# Substitutions in a minibinder against a Salinisphaera universal stress protein

The target is a universal stress protein (family 3) from Salinisphaera.

Target sequence: MSREILVPLDLSQPDSIELALPYAVQWARARDASVHLVTVLPDINAGMYPYVAVEATEESRQSAQDRLDEVAAEHIPADLNSATSVLIGRMPRYLIDEINRTHPDMVVMAAHDPGLADIFLGSVSGAVVGHAHCPVLVIRDPELHR

Starting minibinder: MDEEKEEAVEMIKDFVKIVLSIKEKQGFSKKEVKYQFINFFYFFKRNYPNDPVIKKYLKAAKEILQ

Computed backbone of the complex, before any changes:
């Protein structure tokens, strides 16, 4: 019966880390839940590069894992339980499938609104809101969405 | 009301409390509160589309968050 707040993070966007994690912590306290940080790396072996990627994929996974562990230590208060996971797969579908497999209490994530939104069909956060089998809190930079 | 629906009702109540706290202490604009409610609402519309209890609590949440 443990509740979990799932926080997908894009480690290439450090401002999104600062946006999402304080709200994830507030939700975790209110719901008596743990915080689970997740990042999804692209599967560079998909289709075309079987020989090159094994060591590079493991280095990338370990680097992302080390970074998630740092983020958790820095942003999640010690009195809350936290977990970190590095997933490898195609965004956004792999993230949506993982959310719906693990059934978190809530997803808390940041969104970046591109200036050419009409050219980009389906943001990651929009796809998660549309397909997740749990509620999704999407934190947007208020300076961009007045 | 079954256990899953009771959890859904509690989540709606918790959502209201947390969003009001964030609005008051950390400065969510009225527009951002509405955006968060719409995203939250989509989940319940998909999963409880004709449930009168869920509709009642979502309506009350909308009124409180305006």
């Amino acid at each position: 019966m443990s509740r979990e707040i799932l926080v997908p993070l894009d480690l290439s966007q450090p401002d999104s880390i600062e946006l999402a994690l304080p709200y994830a912590v507030q939700w975790a306290r209110a719901r008596d839940a743990s915080v689970h940080l997740v990042t999804v790396l692209p599967d560079i072996n998909a289709g075309m590069y079987p020989y090159v990627a094994v060591e590079a994929t493991e280095e990338s996974r370990q680097s992302a894992q080390d970074r998630l562990d740092e983020v958790a230590a820095e942003h999640i208060p010690a009195d809350l339980n936290s977990a970190t996971s590095v997933l490898i797969g195609r965004m956004p579908r792999y993230l949506i499938d993982e959310i719906n497999r693990t059934h978190p209490d809530m997803v808390v994530m940041a969104a970046h609104d591109p200036g050419l939104a009409d050219i980009f069909l389906g943001s990651v956060s929009g796809a998660v809101v549309g397909h997740a089998h749990c509620p999704v809190l999407v934190i947007r930079d208020p300076e961009l969405h007045r | 009301m079954d256990e899953e629906k009771e959890e859904a009702v509690e989540m709606i109540k918790d959502f209201v409390k947390i969003v009001l706290s964030i609005k008051e202490k950390q400065g969510f604009s009225k527009k951002e509160v509405k955006y968060q409610f719409i995203n939250f609402f989509y989940f319940f519309k998909r999963n409880y589309p004709n449930d009168p209890v869920i509709k009642k609590y979502l309506k009350a949440a909308k009124e409180i968050l305006q």

All structures here, and all gains, losses and ties in binding, are computed rather than measured.

## 1. Glu7→Ala and Ile18→Val

Glu7→Ala and Ile18→Val in the binder's first helix produce predicted binding equivalent to that of the template, the best design so far and at this point the starting one. Ala7 gives up salt bridges to target Arg3 and Arg31, while the shorter Val18 keeps target Trp27 but no longer reaches Ala30. The lost contacts seem dispensable, and the template stays.

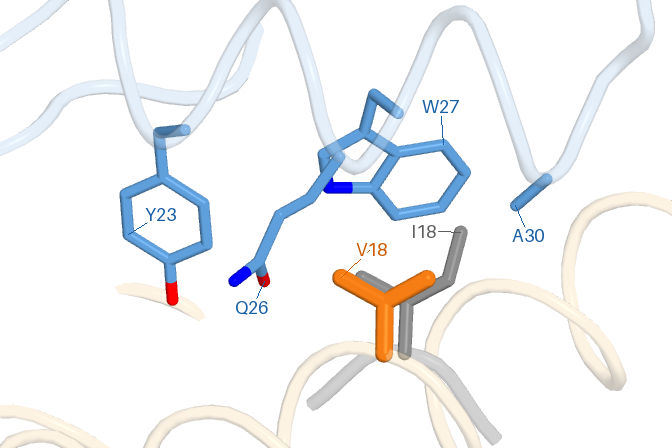
Ile18→Val near target Tyr23, Gln26, Trp27 and Ala30, with the old side chain gray, the new one orange and target residues blue. Here and below, any dashes link polar atoms that lie close in one sampled model; the text goes by what most predictions agree on, which may be fewer bonds.

## 2. Gln26→Glu and Tyr42→Arg

Gln26→Glu with Tyr42→Arg presumably leaves the binder on par with the template. Binder Gln26 only grazes target Tyr23, and glutamate finds no lasting partner. In the second helix, Arg42 lies against target Val129 as the tyrosine does, its aliphatic stem perhaps standing in for the ring. Neither substitution is kept.

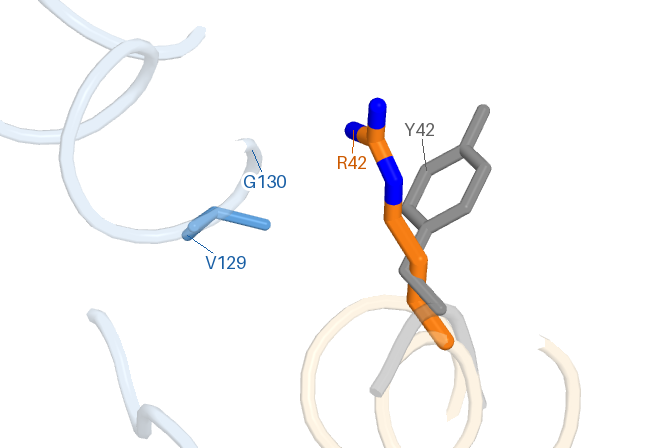
Tyr42→Arg beside target Val129 and Gly130.

## 3. Glu7→Pro and Met11→Glu

The binder bearing Glu7→Pro and Met11→Glu is predicted to engage the target less tightly than the template does. It has no reliable pose, so I can reason only from the old contacts. Proline removes the salt bridges and may distort the first helix, while glutamate puts a charge where Met11 rests against target Arg31, Asp105 and Pro135. Either could be responsible.

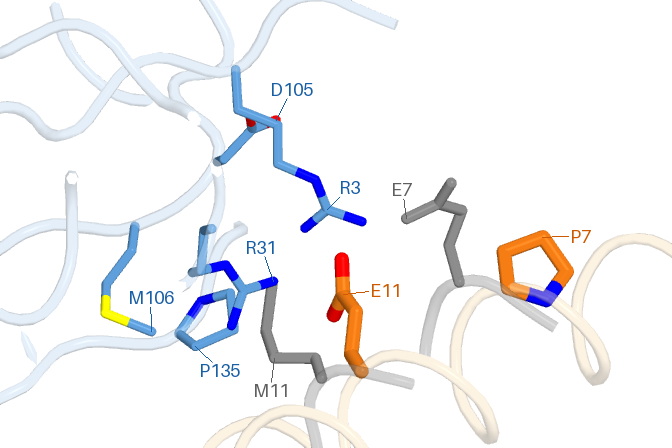
Met11→Glu and Glu7→Pro with target Arg3, Arg31, Asp105, Met106 and Pro135.

## 4. Asn39→Gly and Arg46→Asn

Adding Asn39→Gly and Arg46→Asn to the second helix should make binding no different. Gly39 loses most of the packing on target Val129, and Asn46 drops the arginine's hydrogen bonds to the backbone of target Val129, Gly130 and Ala132. Gains elsewhere may compensate: binder Lys31 pairs with target Asp118, and binder Phe40 forms a main-chain hydrogen bond with target Val136. The template is unchanged.

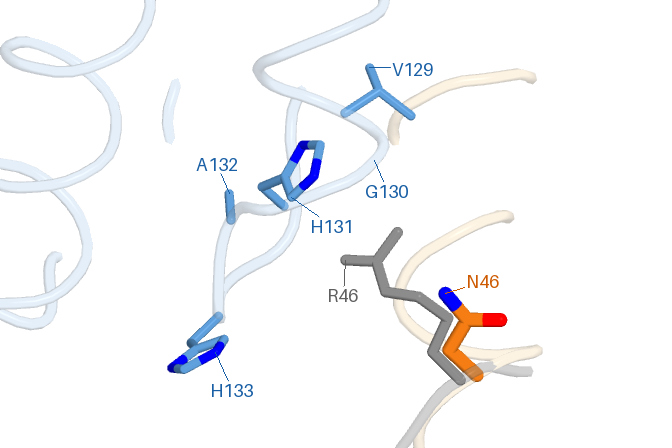
Arg46→Asn alongside target residues Val129 through His133.

## 5. Gln36→Ala and Ile38→Glu

Compared with the template, Gln36→Ala and Ile38→Glu give equivalent computed binding and are not kept. Binder Gln36 packs against target Leu137 and hydrogen-bonds to the Val138 backbone, whereas alanine hardly reaches this strand. The Phe40 main-chain bond appears again and may offset the loss. Position 38 has no stable target contact with either side chain.

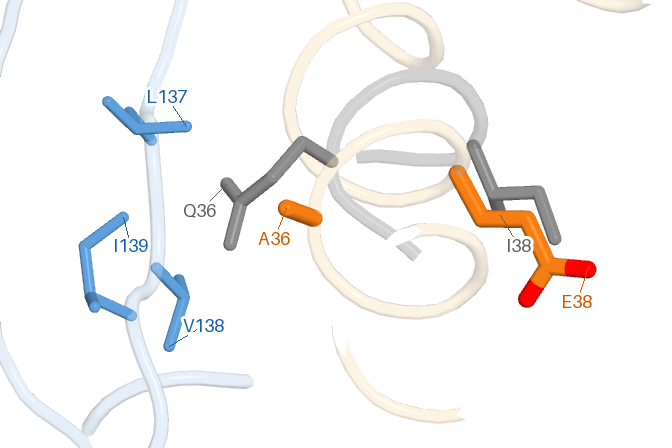
Gln36→Ala and Ile38→Glu with target Leu137, Val138 and Ile139.

## 6. Glu7→Asp and Gln26→Arg

In predicted binding, Glu7→Asp with Gln26→Arg makes the binder superior to the template, and both are carried forward. The shorter Asp7 loses the salt bridges and only brushes target Arg31, but Arg26 now lies against target Tyr23 and hydrogen-bonds to it. Binder Phe37 also meets Tyr23, and binder Gln36 bonds to the backbone of target Arg140. Better coverage of the tyrosine is a plausible cause, though neither substitution is tested alone.

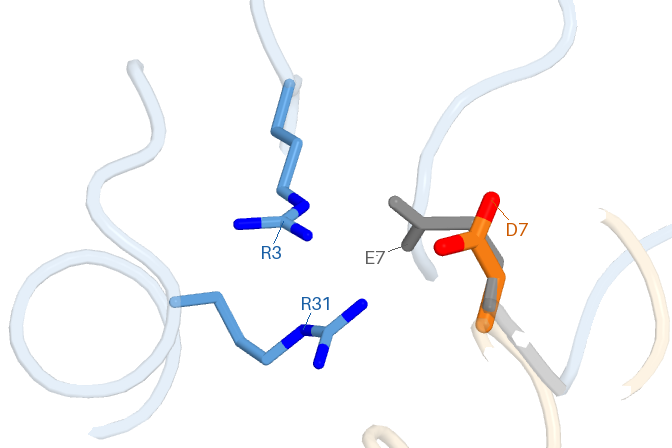
Glu7→Asp near target Arg3 and Arg31.

## 7. Glu32→Asp and Tyr42→Met

With Glu32→Asp and Tyr42→Met, the binder is expected to hold the target less tightly than the new template does. Glu32 skims target Pro142 and His145, and aspartate skims only the proline. Met42 keeps target Val129 but loses Gly130. These small local losses come with the loss of the hydrogen bonds from binder Arg26 to target Tyr23 and from binder Gln36 to target Arg140, which may matter more.

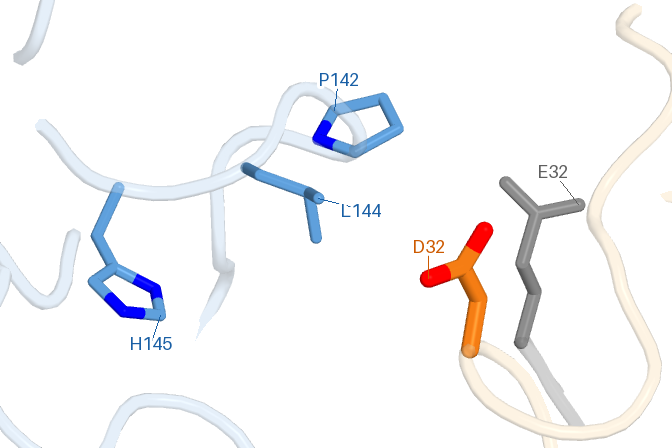
Glu32→Asp with target Pro142, Leu144 and His145.

## 8. Asp14→Ser and Gln36→Glu

Introducing Asp14→Ser and Gln36→Glu should weaken binding. Ser14 exchanges a salt bridge with target Arg31 for contact with Trp27. Glu36 packs against target Leu137 and Ile139, but the glutamine's hydrogen bond to the Arg140 backbone is gone. A carboxylate cannot donate to a backbone carbonyl and is costly to bury among hydrophobic residues, so I suspect position 36, although the pair is not separated.

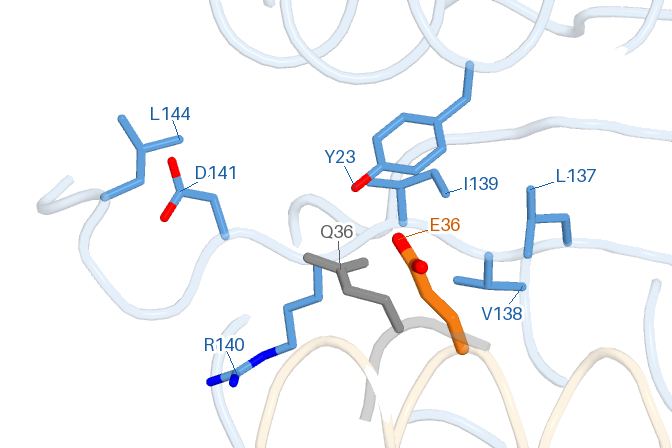
Gln36→Glu among target Tyr23, Leu137 through Asp141, and Leu144.

## 9. Ile18→Val and Phe43→Ala

Ile18→Val and Phe43→Ala together produce looser predicted binding than the template. Val18 again loses target Ala30. In the second helix, Phe43 covers the target loop of His133, Cys134 and Pro135, and alanine reaches only the proline. Since Val18 was tolerated in variant 1, the uncovered loop is the likelier cause.

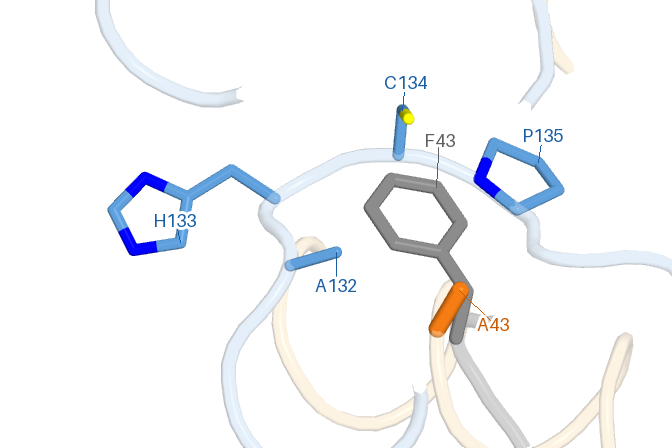
Phe43→Ala against target Ala132, His133, Cys134 and Pro135.

## 10. Met11→Phe and Ile22→Thr

Met11→Phe with Ile22→Thr presumably makes the binder inferior to the template, and its placement on the target is uncertain. The flexible Met11 fits among target Trp27, Arg31, Asp105 and Pro135, where a rigid ring may not. Threonine, meanwhile, makes position 22 smaller and more polar where isoleucine meets target Tyr23 and Gln26.

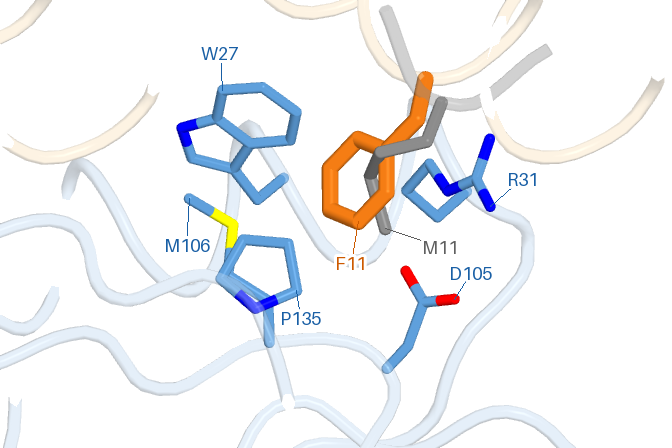
Met11→Phe with target Trp27, Arg31, Asp105, Met106 and Pro135.

## 11. Ile22→Val and Arg46→Tyr

The binder bearing Ile22→Val and Arg46→Tyr is predicted to bind far less tightly than the template, and no trustworthy pose emerges. Valine shortens the side chain facing target Tyr23, and tyrosine cannot reproduce arginine's bonds to the backbone of target Val129, Gly130 and Ala132. Variant 4 managed without those bonds, so the ring's bulk or the trimming at position 22 may count for more.

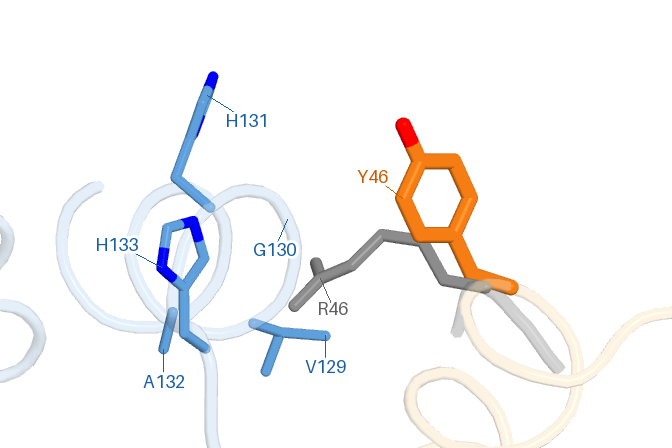
Arg46→Tyr by target residues Val129 through His133.

## 12. Glu10→Pro and Glu32→Trp

Adding Glu10→Pro and Glu32→Trp should make binding weaker. Proline removes a salt bridge to target Arg3 and is a poor fit within the first helix. Trp32 does pack against target Tyr23 and His145, which glutamate scarcely or never touches, but the hydrogen bonds made by binder Arg26 and Gln36 disappear. The added bulk may disturb its neighbours.

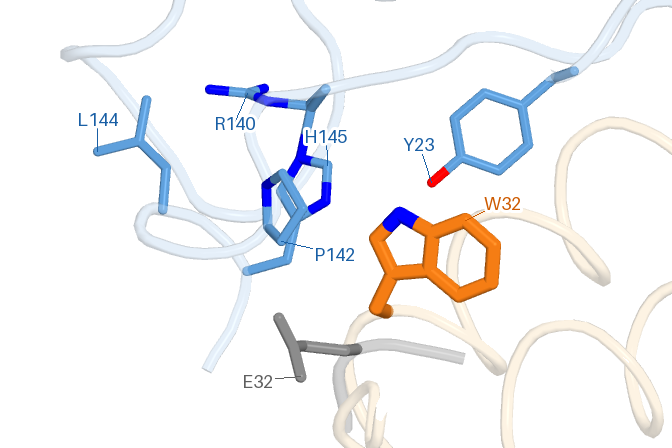
Glu32→Trp with target Tyr23, Arg140, Pro142, Leu144 and His145.

## 13. Ser21→Asn

Ser21→Asn alone, in the first helix, yields looser computed binding than the template. Asparagine turns a glancing contact with target Gln26 into a hydrogen bond. However, binder Gln36 switches from target Arg140 to the Val138 backbone, and binder Phe37 leaves target Tyr23. An exposed hydrogen bond competes with water and probably cannot pay for that rearrangement.

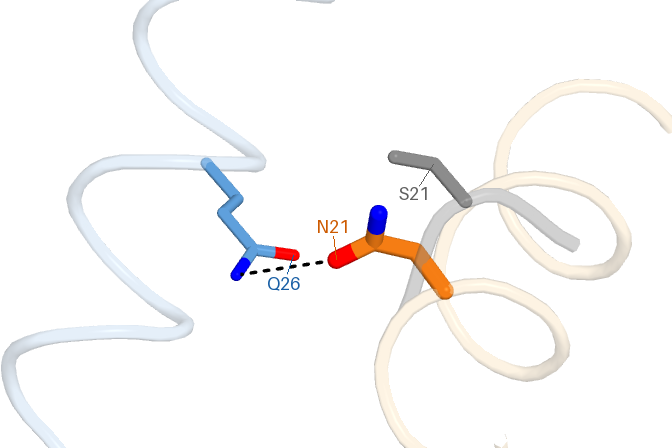
Ser21→Asn next to target Gln26.

## 14. Phe43→Ala

Phe43→Ala on its own leaves the binder inferior to the template in predicted binding. Alanine touches target Cys134 and Pro135 but loses His133, and binder Gln36 again leaves target Arg140. This substitution could therefore account for variant 9 by itself, and a methyl group seems too small to cover the loop.

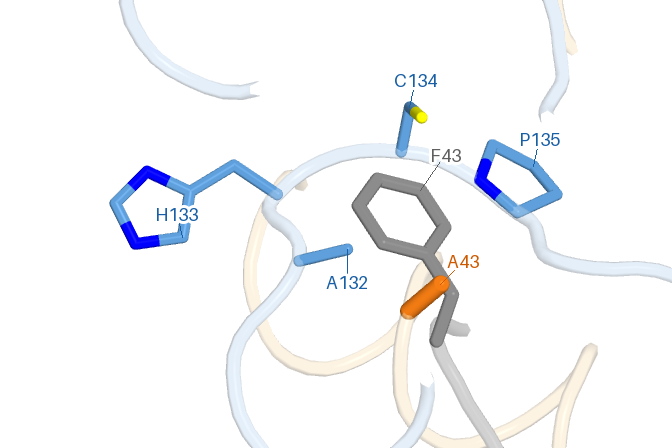
Phe43→Ala facing target residues Ala132 through Pro135.

## 15. Glu32→Lys and Arg46→Glu

Carrying Glu32→Lys and Arg46→Glu, the binder is expected to engage the target much less tightly than the template does, with no dependable pose. Both substitutions reverse a charge. Lys32 could be repelled by target Arg140, the glutamate's partner in the starting design. Glu46 would face the backbone of target Val129, Gly130 and Ala132, whose carbonyls suit a hydrogen-bond donor and disfavor an acid.

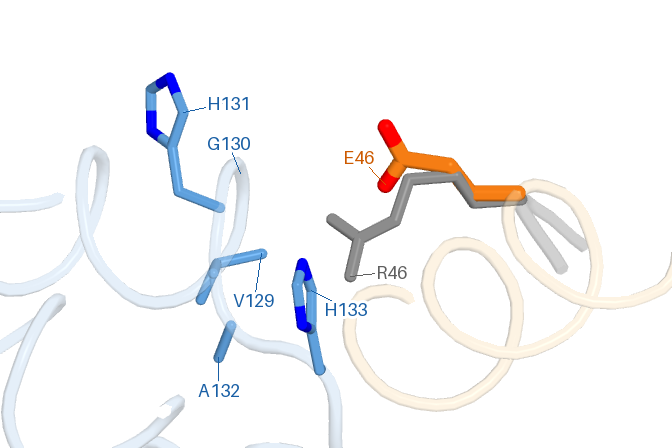
Arg46→Glu with target Val129 through His133, the variant laid onto the earlier design's pose.

## 16. Asp14→Thr and Ile22→Met

Introducing Asp14→Thr and Ile22→Met should make binding much tighter, and this variant becomes the template. Thr14 trades the salt bridge with target Arg31 for packing on Trp27. Met22 keeps target Tyr23 and exchanges Gln26 for Pro22, which binder Arg26 now also contacts, though it loses its hydrogen bond to Tyr23. Both substitutions appear to improve nonpolar packing along the same target helix, and this variant cannot divide the credit.

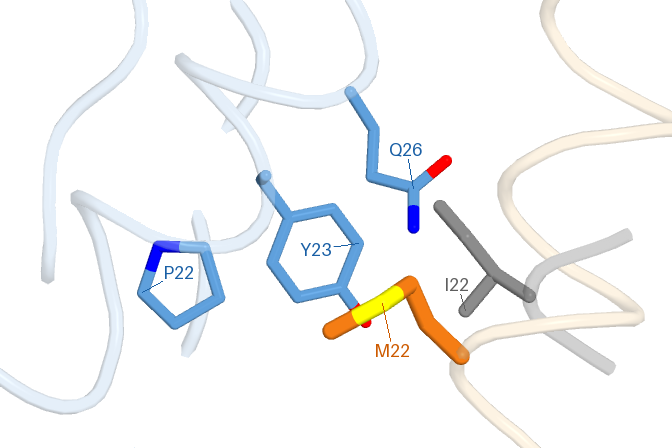
Ile22→Met against target Pro22, Tyr23 and Gln26.

## 17. Met22→Val

Met22→Val produces far looser predicted binding than the new template, and the pose shifts. Valine contacts target Tyr23 and Ile139 but not Pro22. Binder Arg26 also loses that proline, and binder Phe28 loses target Tyr23. This single substitution shows that position 22 matters in the model, probably because a long, unbranched side chain reaches a surface that a short, branched one cannot.

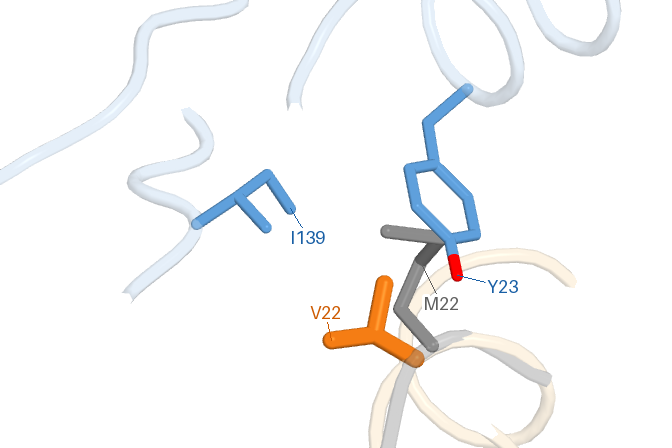
Met22→Val with target Tyr23 and Ile139, the old binder laid onto the new pose.

## 18. Phe43→Val

Phe43→Val presumably makes the binder superior to the template, and it is carried forward. Valine retains the ring's contacts with target His133, Cys134 and Pro135, while binder Met11 moves from target Met106 to Trp27. The contacts alone do not explain the gain. Valine may cover the loop more fully than alanine and with less crowding than phenylalanine, although alanine was tested on an earlier template.

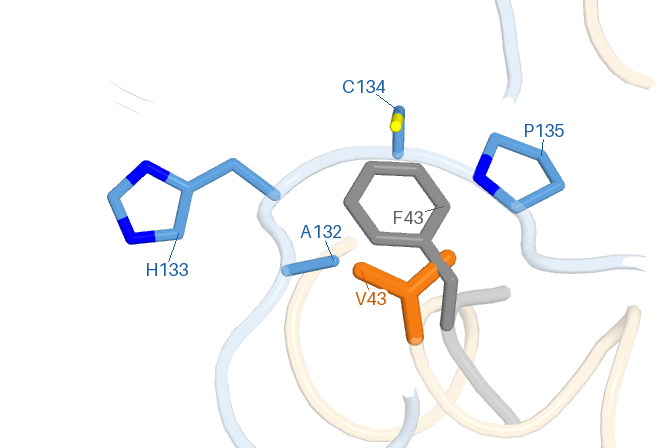
Phe43→Val at target Ala132, His133, Cys134 and Pro135.

## 19. Met22→Ile and Phe28→Leu

The binder bearing Met22→Ile and Phe28→Leu is modelled to bind far less tightly than the template. Ile22 contacts target Tyr23, Leu137 and Ile139 but, like valine, misses Pro22. In the loop between the binder's helices, Leu28 fails to keep the phenylalanine's packing on target Tyr23 and Pro142. Both losses may contribute, and neither substitution is kept.

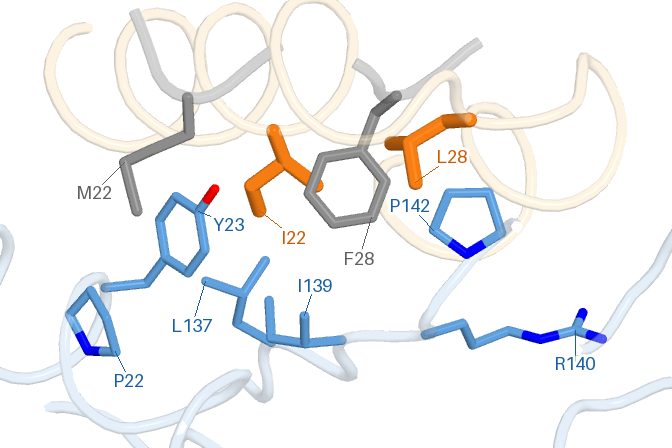
Met22→Ile and Phe28→Leu with target Pro22, Tyr23, Leu137, Ile139, Arg140 and Pro142.

## What the target wants

The best design overall is variant 18, which carries Glu7→Asp, Asp14→Thr, Ile22→Met, Gln26→Arg and Phe43→Val. It is predicted to bind far better than the starting design, with a confidently modelled interface.

Final minibinder: MDEEKEDAVEMIKTFVKIVLSMKEKRGFSKKEVKYQFINFFYVFKRNYPNDPVIKKYLKAAKEILQ

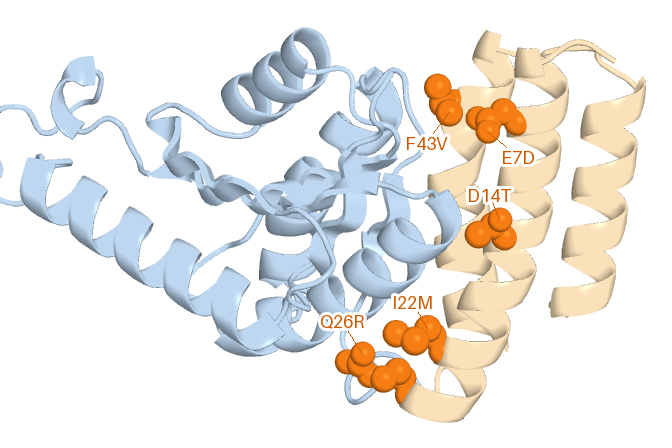
The final complex, with the target pale blue, the binder pale orange and the side chains that differ from the start as orange spheres.

The predictions favor close, mostly nonpolar packing along the target helix bearing Pro22, Tyr23 and Trp27. The best evidence is for a long, flexible methionine at binder position 22. Binder Met11, Thr14, Phe15 and Ile18 surround target Trp27, and binder Phe28 covers target Tyr23 and Pro142, though none is tested alone.

On the second helix, the predictions favor a medium-sized hydrophobic residue at position 43, against the target loop from His133 to Pro135. Binder Tyr35, Gln36, Asn39 and Phe40 line the target strand from Val136 to Val138, with Phe40 adding a main-chain hydrogen bond. At the edges, binder Asp7 pairs with target Arg3 and Arg31 despite nearby Asp105, binder Glu32 pairs with target Arg140, and binder Arg26 and Arg46 bond to the backbone of target Glu18 and Ala132, respectively. Such polar contacts often prove expendable, and adding one is no guarantee of a gain.

The predictions argue against valine at binder position 22, alanine at 43 and asparagine at 21. With less certainty, because they come in pairs, they also disfavor prolines in the first helix, isoleucine or threonine at 22, glutamate or phenylalanine at 11, leucine at 28, glutamate at 36, tyrosine at 46 and charge reversals at 32 and 46.